# Fitting a nanobody to a bacterial GIY-YIG domain protein

A surface that mixes exposed tryptophans with charged side chains sets a binder two tasks: it must cover the aromatic rings, and it must do so without burying polar groups that have no partner. The site considered here, a largely helical face of a bacterial GIY-YIG domain-containing protein, posed this problem for a nanobody.

Target sequence: MHRTFCVYIMASRRNGTLYIGVTNDIVRRAWEHREGAVEGFTRKHGIGHLVWFEVHDNIDAAITREKLIKEWQRAWKGRLIEETNPDWRDLWWDLTDQR

Starting nanobody: QLQLVESGGGLVQAGGSLRLSCTASGSYMIAGWFRQGPGKEREFVAYILASNDVSYYADSVKGRFTISRDNAKNTLYLQMNSLKSEDTAVYYCAAPTRRRPRGSVWGKGTRVTVSS

Predicted structure:
Amino acid sequence: MHRTFCVYIMASRRNGTLYIGVTNDIVRRAWEHREGAVEGFTRKHGIGHLVWFEVHDNIDAAITREKLIKEWQRAWKGRLIEETNPDWRDLWWDLTDQR
Amino acid sequence: QLQLVESGGGLVQAGGSLRLSCTASGSYMIAGWFRQGPGKEREFVAYILASNDVSYYADSVKGRFTISRDNAKNTLYLQMNSLKSEDTAVYYCAAPTRRRPRGSVWGKGTRVTVSS
């Protein structure tokens, strides 16, 4: 696999404001969101916790998945997060552990 | 508590080189550099993972900048080569900390000015 892409969800808090995106470097992108160094929406709304992500080998698949999730009802987005992260933990710290 | 102190900024001509340093007072899992140019949003430059020294760069600096660490001195470096006027900014060292609800510990920044 030459390249990986992630679809991800950032949250301000449990059941808070959500942001969905795609990136080729989840560590960097989540850090940018945490610091308010990217787009004004997440900075304005304090969206800085990485609560969910999904790895894809194909950029088109990732973009398609992102667009689909963006259109979901909020309850469905919450269930997706809670399926793997029931406590809405900030997953970013796990990503910086390179074992 | 973690503190970060940057140094090494200055005035340099385009095409020149400059090396920034960031000394940390404690441990971290990841650290890196952000910069903010005149009238611009703060943007990511590079990071390095403390566990294995794996690094990553913004596209705008790949091939020109190199991030590295000296564990004995607990110091992070940013070697900046082939500098362009677009690289003019205040450069900040940053590292995330669990003590803050969100975000990182930031240095006060070091100014880099690239002249034509």
């Amino acid at each position: 696999m030459h390249r990986t892409f992630c679809v991800y969800i950032m949250a301000s808090r449990r059941n808070g404001t959500l942001y969905i995106g795609v990136t080729n470097d989840i560590v960097r992108r989540a850090w940018e969101h945490r610091e308010g160094a990217v787009e004004g929406f997440t900075r304005k709304h304090g969206i800085g916790h990485l609560v969910w992500f999904e790895v894809h080998d194909n950029i088109d698949a990732a973009i398609t998945r992102e667009k689909l999730i963006k259109e979901w009802q909020r309850a469905w987005k919450g269930r997706l997060i809670e399926e793997t992260n029931p406590d809405w933990r900030d997953l970013w710290w796990d990503l910086t552990d390179q074992r | 508590q973690l503190q970060l102190v940057e140094s090494g900024g200055g005035l340099v001509q385009a095409g020149g080189s400059l090396r920034l340093s960031c000394t940390a007072s404690g441990s971290y899992m990841i650290a890196g550099w952000f910069r903010q140019g005149p009238g611009k949003e703060r943007e990511f430059v590079a990071y390095i993972l403390a566990s294995n020294d794996v690094s990553y760069y913004a596209d705008s600096v790949k091939g020109r900048f190199t991030i590295s660490r000296d564990n004995a001195k607990n110091t992070l470096y940013l070697q900046m080569n082939s500098l362009k006027s677009e690289d003019t900014a205040v450069y900040y060292c940053a590292a995330p900390t669990r003590r803050r609800p969100r975000g990182s510990v930031w240095g006060k920044g070091t100014r880099v000015t690239v002249s034509s």

Residues are numbered sequentially along each chain, not by an antibody scheme. Every structure and binding outcome described here was computed rather than measured. Each variant was made from the running best, initially the starting nanobody, and compared with it.

## 1. Y47F

Binder Y47, at the start of CDR2, hydrogen-bonded to target D25 and lay against target V27, R28 and W31. With phenylalanine there, predicted affinity was lower. No reliable complex emerged, but because the substitution removed only a hydroxyl, loss of the hydrogen bond was a likely cause.

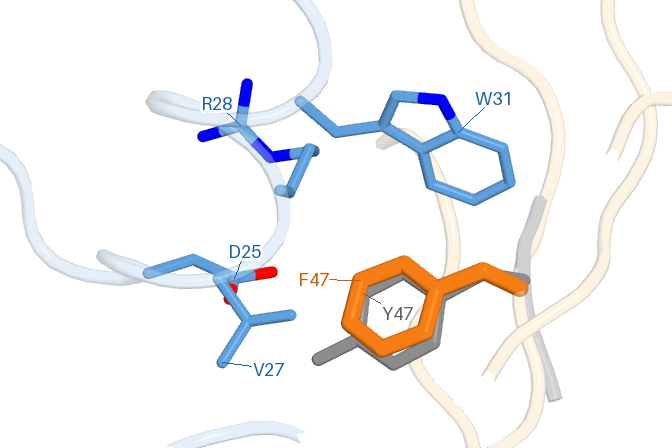
Y47F beside target D25, V27, R28 and W31, with the old side chain gray, the new one orange and target residues blue. Each close-up shows one of several predicted models, with close polar atoms joined by dashes; the text goes by what most predictions agree on, which may be fewer bonds.

## 2. N52L

In CDR2, binder N52 only grazed target Q98. Replacing it with leucine left predicted affinity essentially unchanged, and the substitution was not kept. Leucine found no lasting contact, suggesting that it had little to cover here.

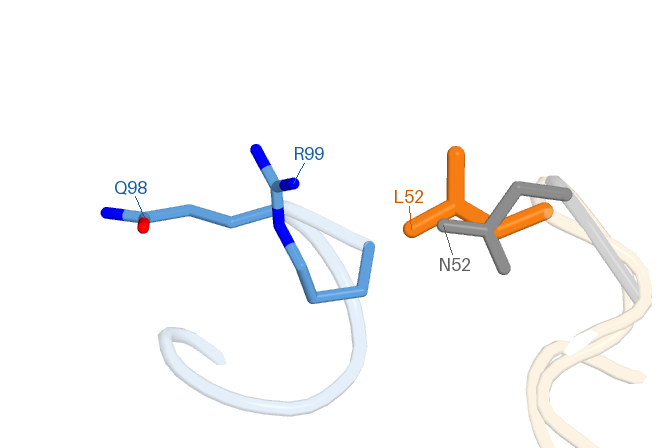
N52L near target Q98 and R99.

## 3. A94F/P96Q

At the base of CDR3, binder A94 brushed target W31, while P96 rested against target W31, W92 and W93. The pair of substitutions was expected to reduce affinity greatly. The nanobody could not be placed with confidence. Crowding by phenylalanine or a polar amide among the tryptophans could each have been responsible.

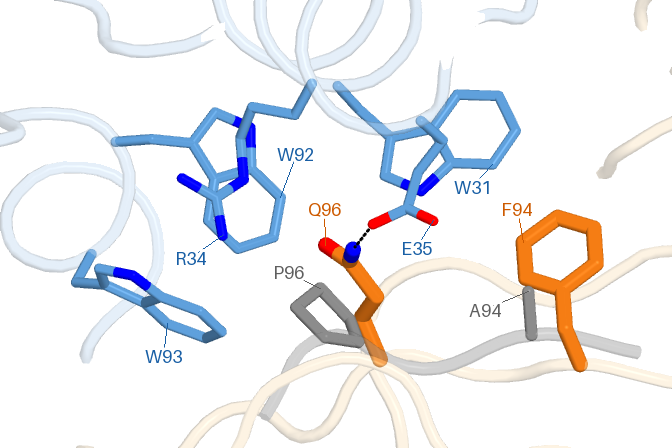
A94F/P96Q with target W31, R34, E35, W92 and W93.

## 4. R98P

Binder R98, in CDR3, leaned on target W93. Proline gave about the same predicted affinity, so the starting design remained the running best. The W93 contact persisted, although a salt bridge between binder E41 and target R43 disappeared. Apparently either side chain supplied enough hydrocarbon to meet the indole ring.

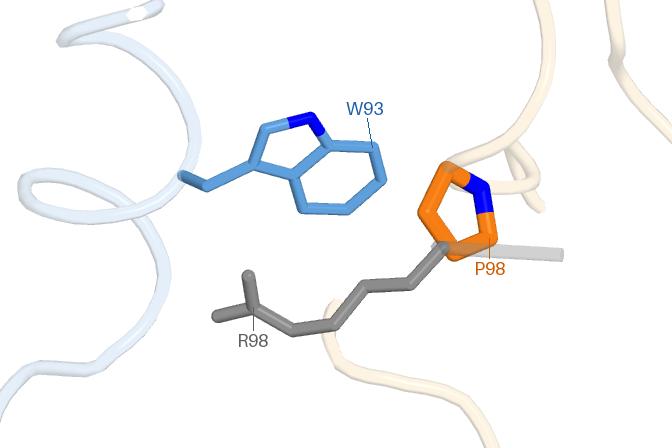
R98P beside target W93.

## 5. M29N

The methionine at binder position 29, in CDR1, touched target W93, T96 and D97. Predicted affinity was higher with asparagine, and this variant became the running best. N29 kept only the T96 contact, while the backbone of binder P101 gained a hydrogen bond to target R34. A shorter, polar side chain may have suited this edge of the site and let the loops settle differently.

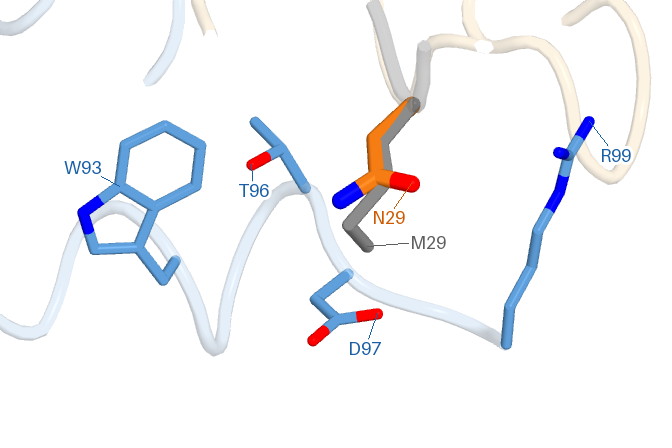
M29N with target W93, T96, D97 and R99.

## 6. S27Q/S104R

Binder S27, in CDR1, had no persistent partner, whereas S104, in CDR3, hydrogen-bonded to target W31 and E35 and also bound E35 through its backbone. For the double substitution, predicted affinity was far lower. No dependable binding geometry was obtained. Arginine may have been too large for the serine's niche, although its effect was not separated from that of S27Q.

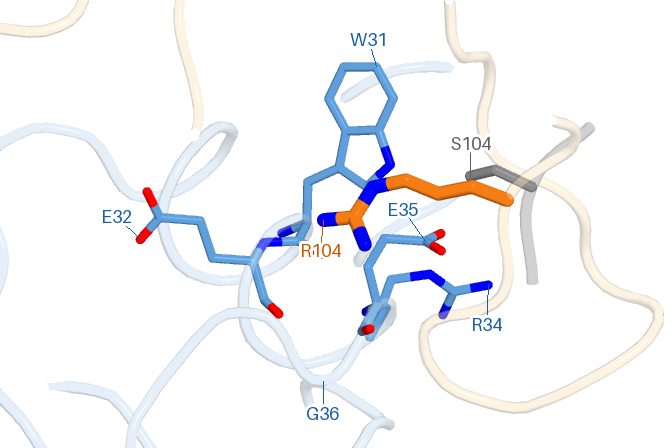
S104R, overlaid on the earlier design's pose, with target W31, E32, R34, E35 and G36.

## 7. R98P/S104D

In the running best, binder R98 touched target W93 and formed a salt bridge with target D97, while S104 bonded to target W31 and E35. These substitutions were expected to reduce affinity. P98 still met W93 but could not form the salt bridge, D104 merely skimmed target W31 and R34, and binder P101 lost its bond to R34. Since R98P alone had been neutral in the starting design, suspicion fell on aspartate, whose charge would repel target E35.

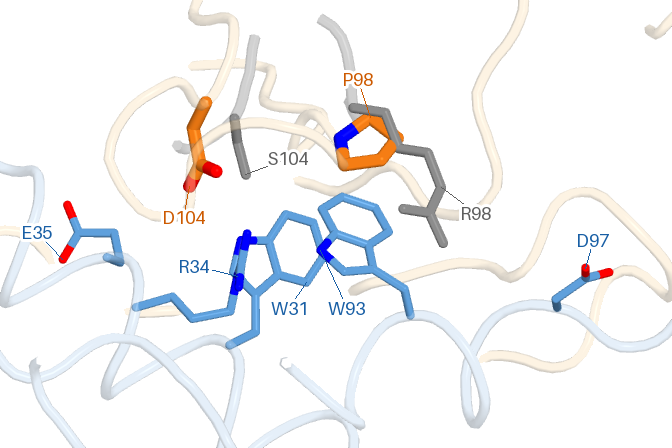
R98P/S104D with target W31, R34, E35, W93 and D97.

## 8. Y47W/N52D

Binder Y47 bonded to target D25 and covered target V27, R28 and W31; N52 had no stable contact. Predicted affinity came out lower for this variant. Tryptophan preserved the tyrosine's contacts, but binder F44 parted from target E32, and binder Y56 from target R28. The larger ring may have displaced its neighbors, though a contribution from the new charge at position 52 could not be excluded.

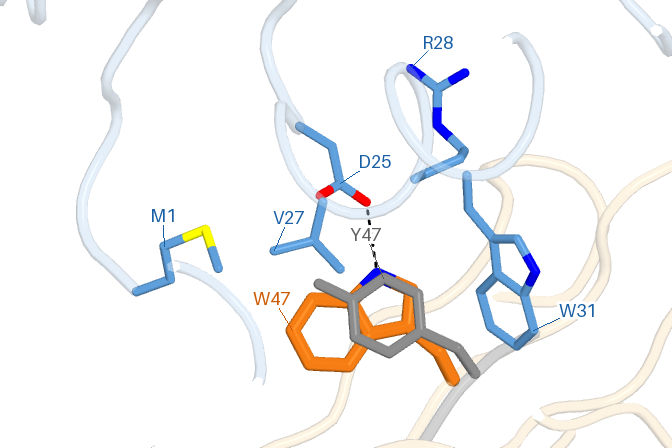
Y47W among target M1, D25, V27, R28 and W31.

## 9. Y47L

Here leucine replaced the same binder tyrosine, which contacted target D25, V27, R28 and W31. The result was lower predicted affinity. L47 reached the last three but not D25. Binder Y56 also lost target R28, and binder W106 lost its hydrogen bond to target E35. New contacts, from binder A94 to target W31 and binder R102 to the backbone of target R34, apparently could not compensate. Nonpolar bulk alone seemed insufficient at position 47.

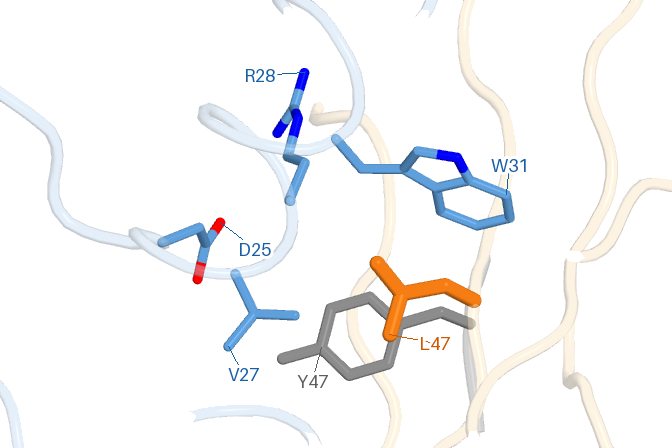
Y47L with target D25, V27, R28 and W31.

## 10. D53G/S55T

Neither D53 nor S55, both in the binder's CDR2, engaged the target consistently. Together the substitutions were expected to enhance affinity, and both joined M29N in the running best. The new residues made no steady contacts either, so the interface did not explain the gain. An effect on loop shape or overall charge was possible.

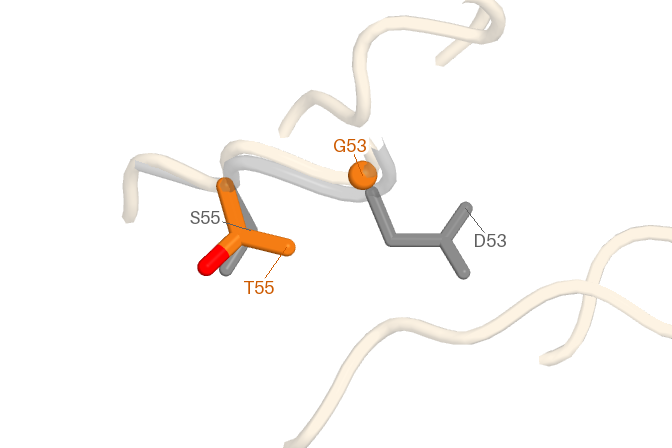
D53G/S55T, with no target residue close enough to draw.

## 11. I30P

Binder I30, in CDR1, sat against target W31, W92 and T96. Predicted affinity hardly moved with proline, which was not carried forward. P30 had no regular partner, and the binder also lost the contacts of N29 with target T96, P96 with target W93 and the S104 backbone with target E35. Gains may have offset this: binder A94 reached target W31, P96 reached target T96, and the R102 backbone bonded to target R34.

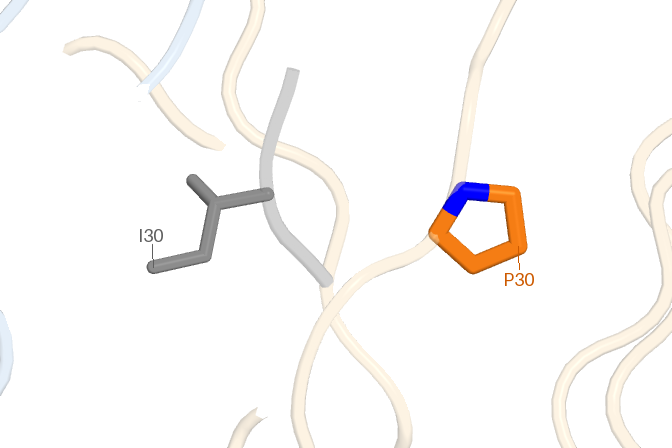
I30P, with the old binder overlaid on the new pose and no target residue close enough to draw.

## 12. P96A/R98P

Binder P96 contacted target W31, W92 and W93, and R98 engaged target W93 and D97. With both replaced, predicted affinity was higher, making this variant the running best. A96 retained W92 and W93, and P98 retained W93. Binder A94 now met target W31, and binder N29 hydrogen-bonded to target T96. Moving the proline may have reshaped CDR3 around the tryptophans. R98P alone had been neutral earlier, but P96A was never tested without it.

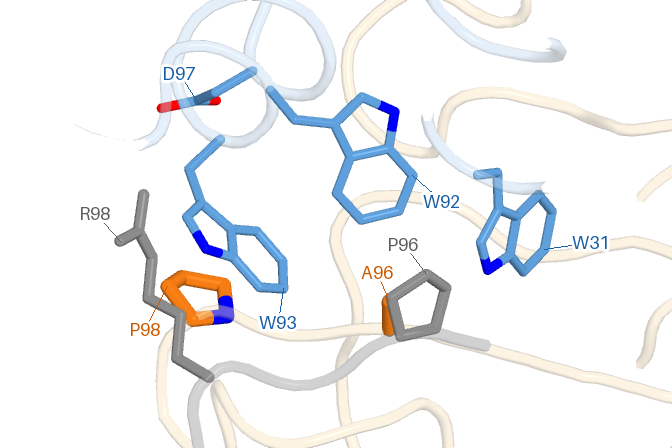
P96A/R98P with target W31, W92, W93 and D97.

## 13. T97S/S104N

Binder T97 lay at the fringe of target W93, and S104 held its hydrogen bonds to target W31 and E35. This pair of substitutions lowered predicted affinity. S97 remained peripheral, and binder F44 gained contact with W31. N104 kept the W31 bond and the backbone bond to E35, but not the side-chain bond to E35. That loss was a plausible cause, although neither substitution was isolated.

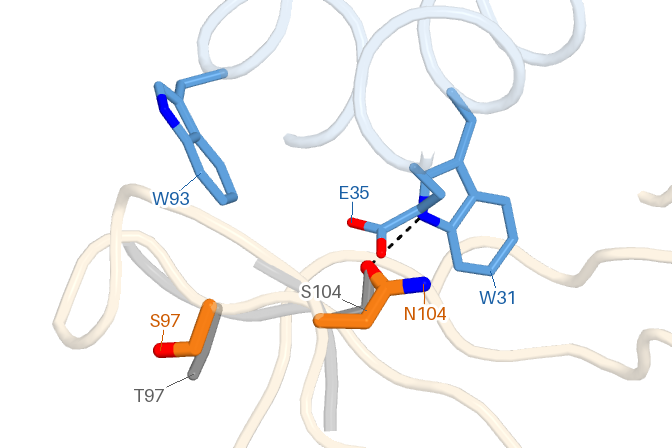
T97S/S104N with target W31, E35 and W93.

## 14. Y56W/T97I

At the end of CDR2, binder Y56 hydrogen-bonded to target N24 and rested on target D25 and R28, while T97 grazed target W93. The changes were expected to reduce affinity. W56 kept the packing without the hydrogen bond, and I97 stayed marginal, suggesting that the tyrosine hydroxyl mattered. An effect of isoleucine on CDR3 also remained possible.

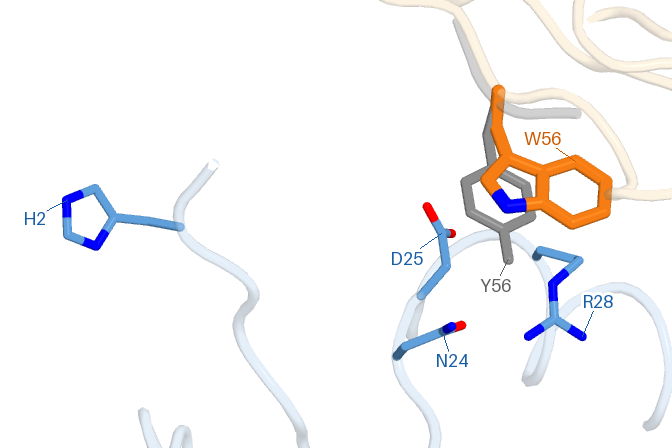
Y56W with target H2, N24, D25 and R28.

## 15. Y56Q/P101Y

Binder Y56 engaged target N24, D25 and R28, and the backbone of P101 bonded to target R34. Predicted affinity was lower after both were exchanged. Q56 scarcely reached D25, and Y101 had no consistent contact. Two separate attachments had weakened, and either could have accounted for the result.

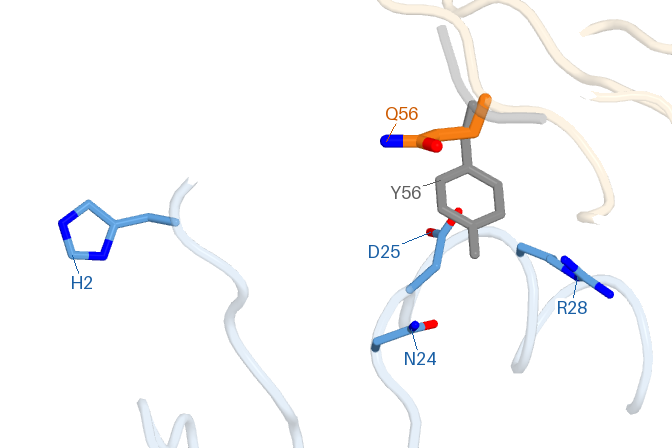
Y56Q with target H2, N24, D25 and R28.

## 16. Y47W/P98Y

Binder Y47 spanned target D25, V27, R28 and W31, while P98 adjoined target W93. This combination was expected to reduce affinity sharply. W47 kept the D25 hydrogen bond but lost W31, Y98 still touched W93, and binder N29 lost its bond to target T96. Two enlarged side chains may have disturbed how the nanobody sat, though their shares of the loss were unknown.

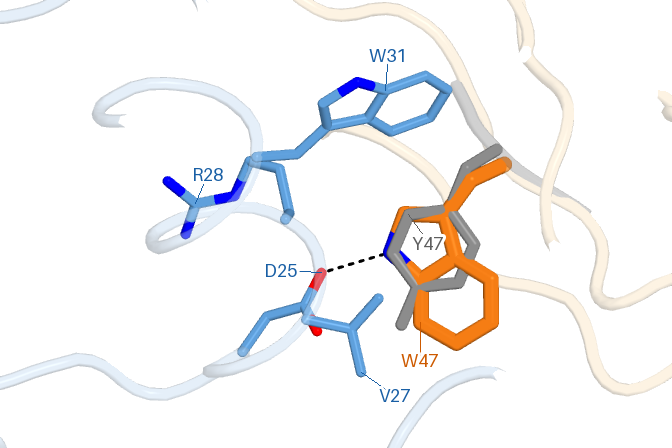
Y47W with target D25, V27, R28 and W31.

## What the target asks of a binder

Variant 12 was the best design overall. It carried M29N/D53G/S55T/P96A/R98P, its interface was modelled with confidence, and its predicted affinity was far higher than that of the start.

Final nanobody: QLQLVESGGGLVQAGGSLRLSCTASGSYNIAGWFRQGPGKEREFVAYILASNGVTYYADSVKGRFTISRDNAKNTLYLQMNSLKSEDTAVYYCAAATPRRPRGSVWGKGTRVTVSS

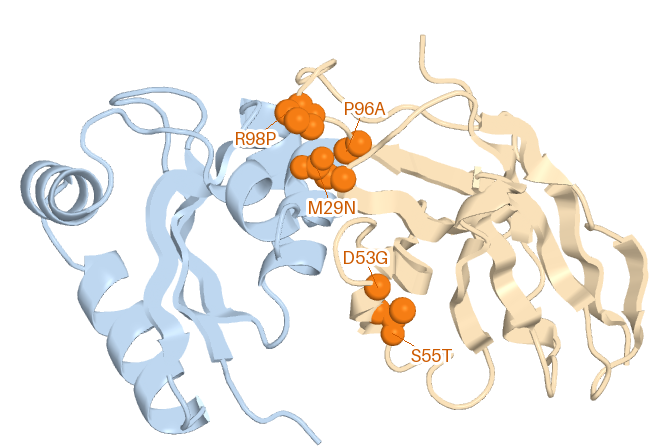
The final complex, with the target pale blue, the binder pale orange and side chains that differ from the start as orange spheres.

The predictions favor nonpolar cover for target W31, W92 and W93, supplied by binder I30 and F34 and by compact CDR3 residues at 94, 96 and 98. Beside this patch they favor well-placed hydroxyls: Y47 for target D25, Y56 for target N24, and the small S104 for target W31 and E35. Asparagine is preferred to methionine at binder position 29, next to target T96, and G53 with T55 is favored despite lacking direct contacts. Binder E41, F44 and W106 also support the modelled interface, although, like F34, they were never varied.

The predictions argue against replacing either interface tyrosine, enlarging or charging position 104, or combining bulk at 94 with an amide at 96, though much of that evidence came from paired substitutions. They favor a close fit over the tryptophans that leaves the surrounding hydrogen bonds intact.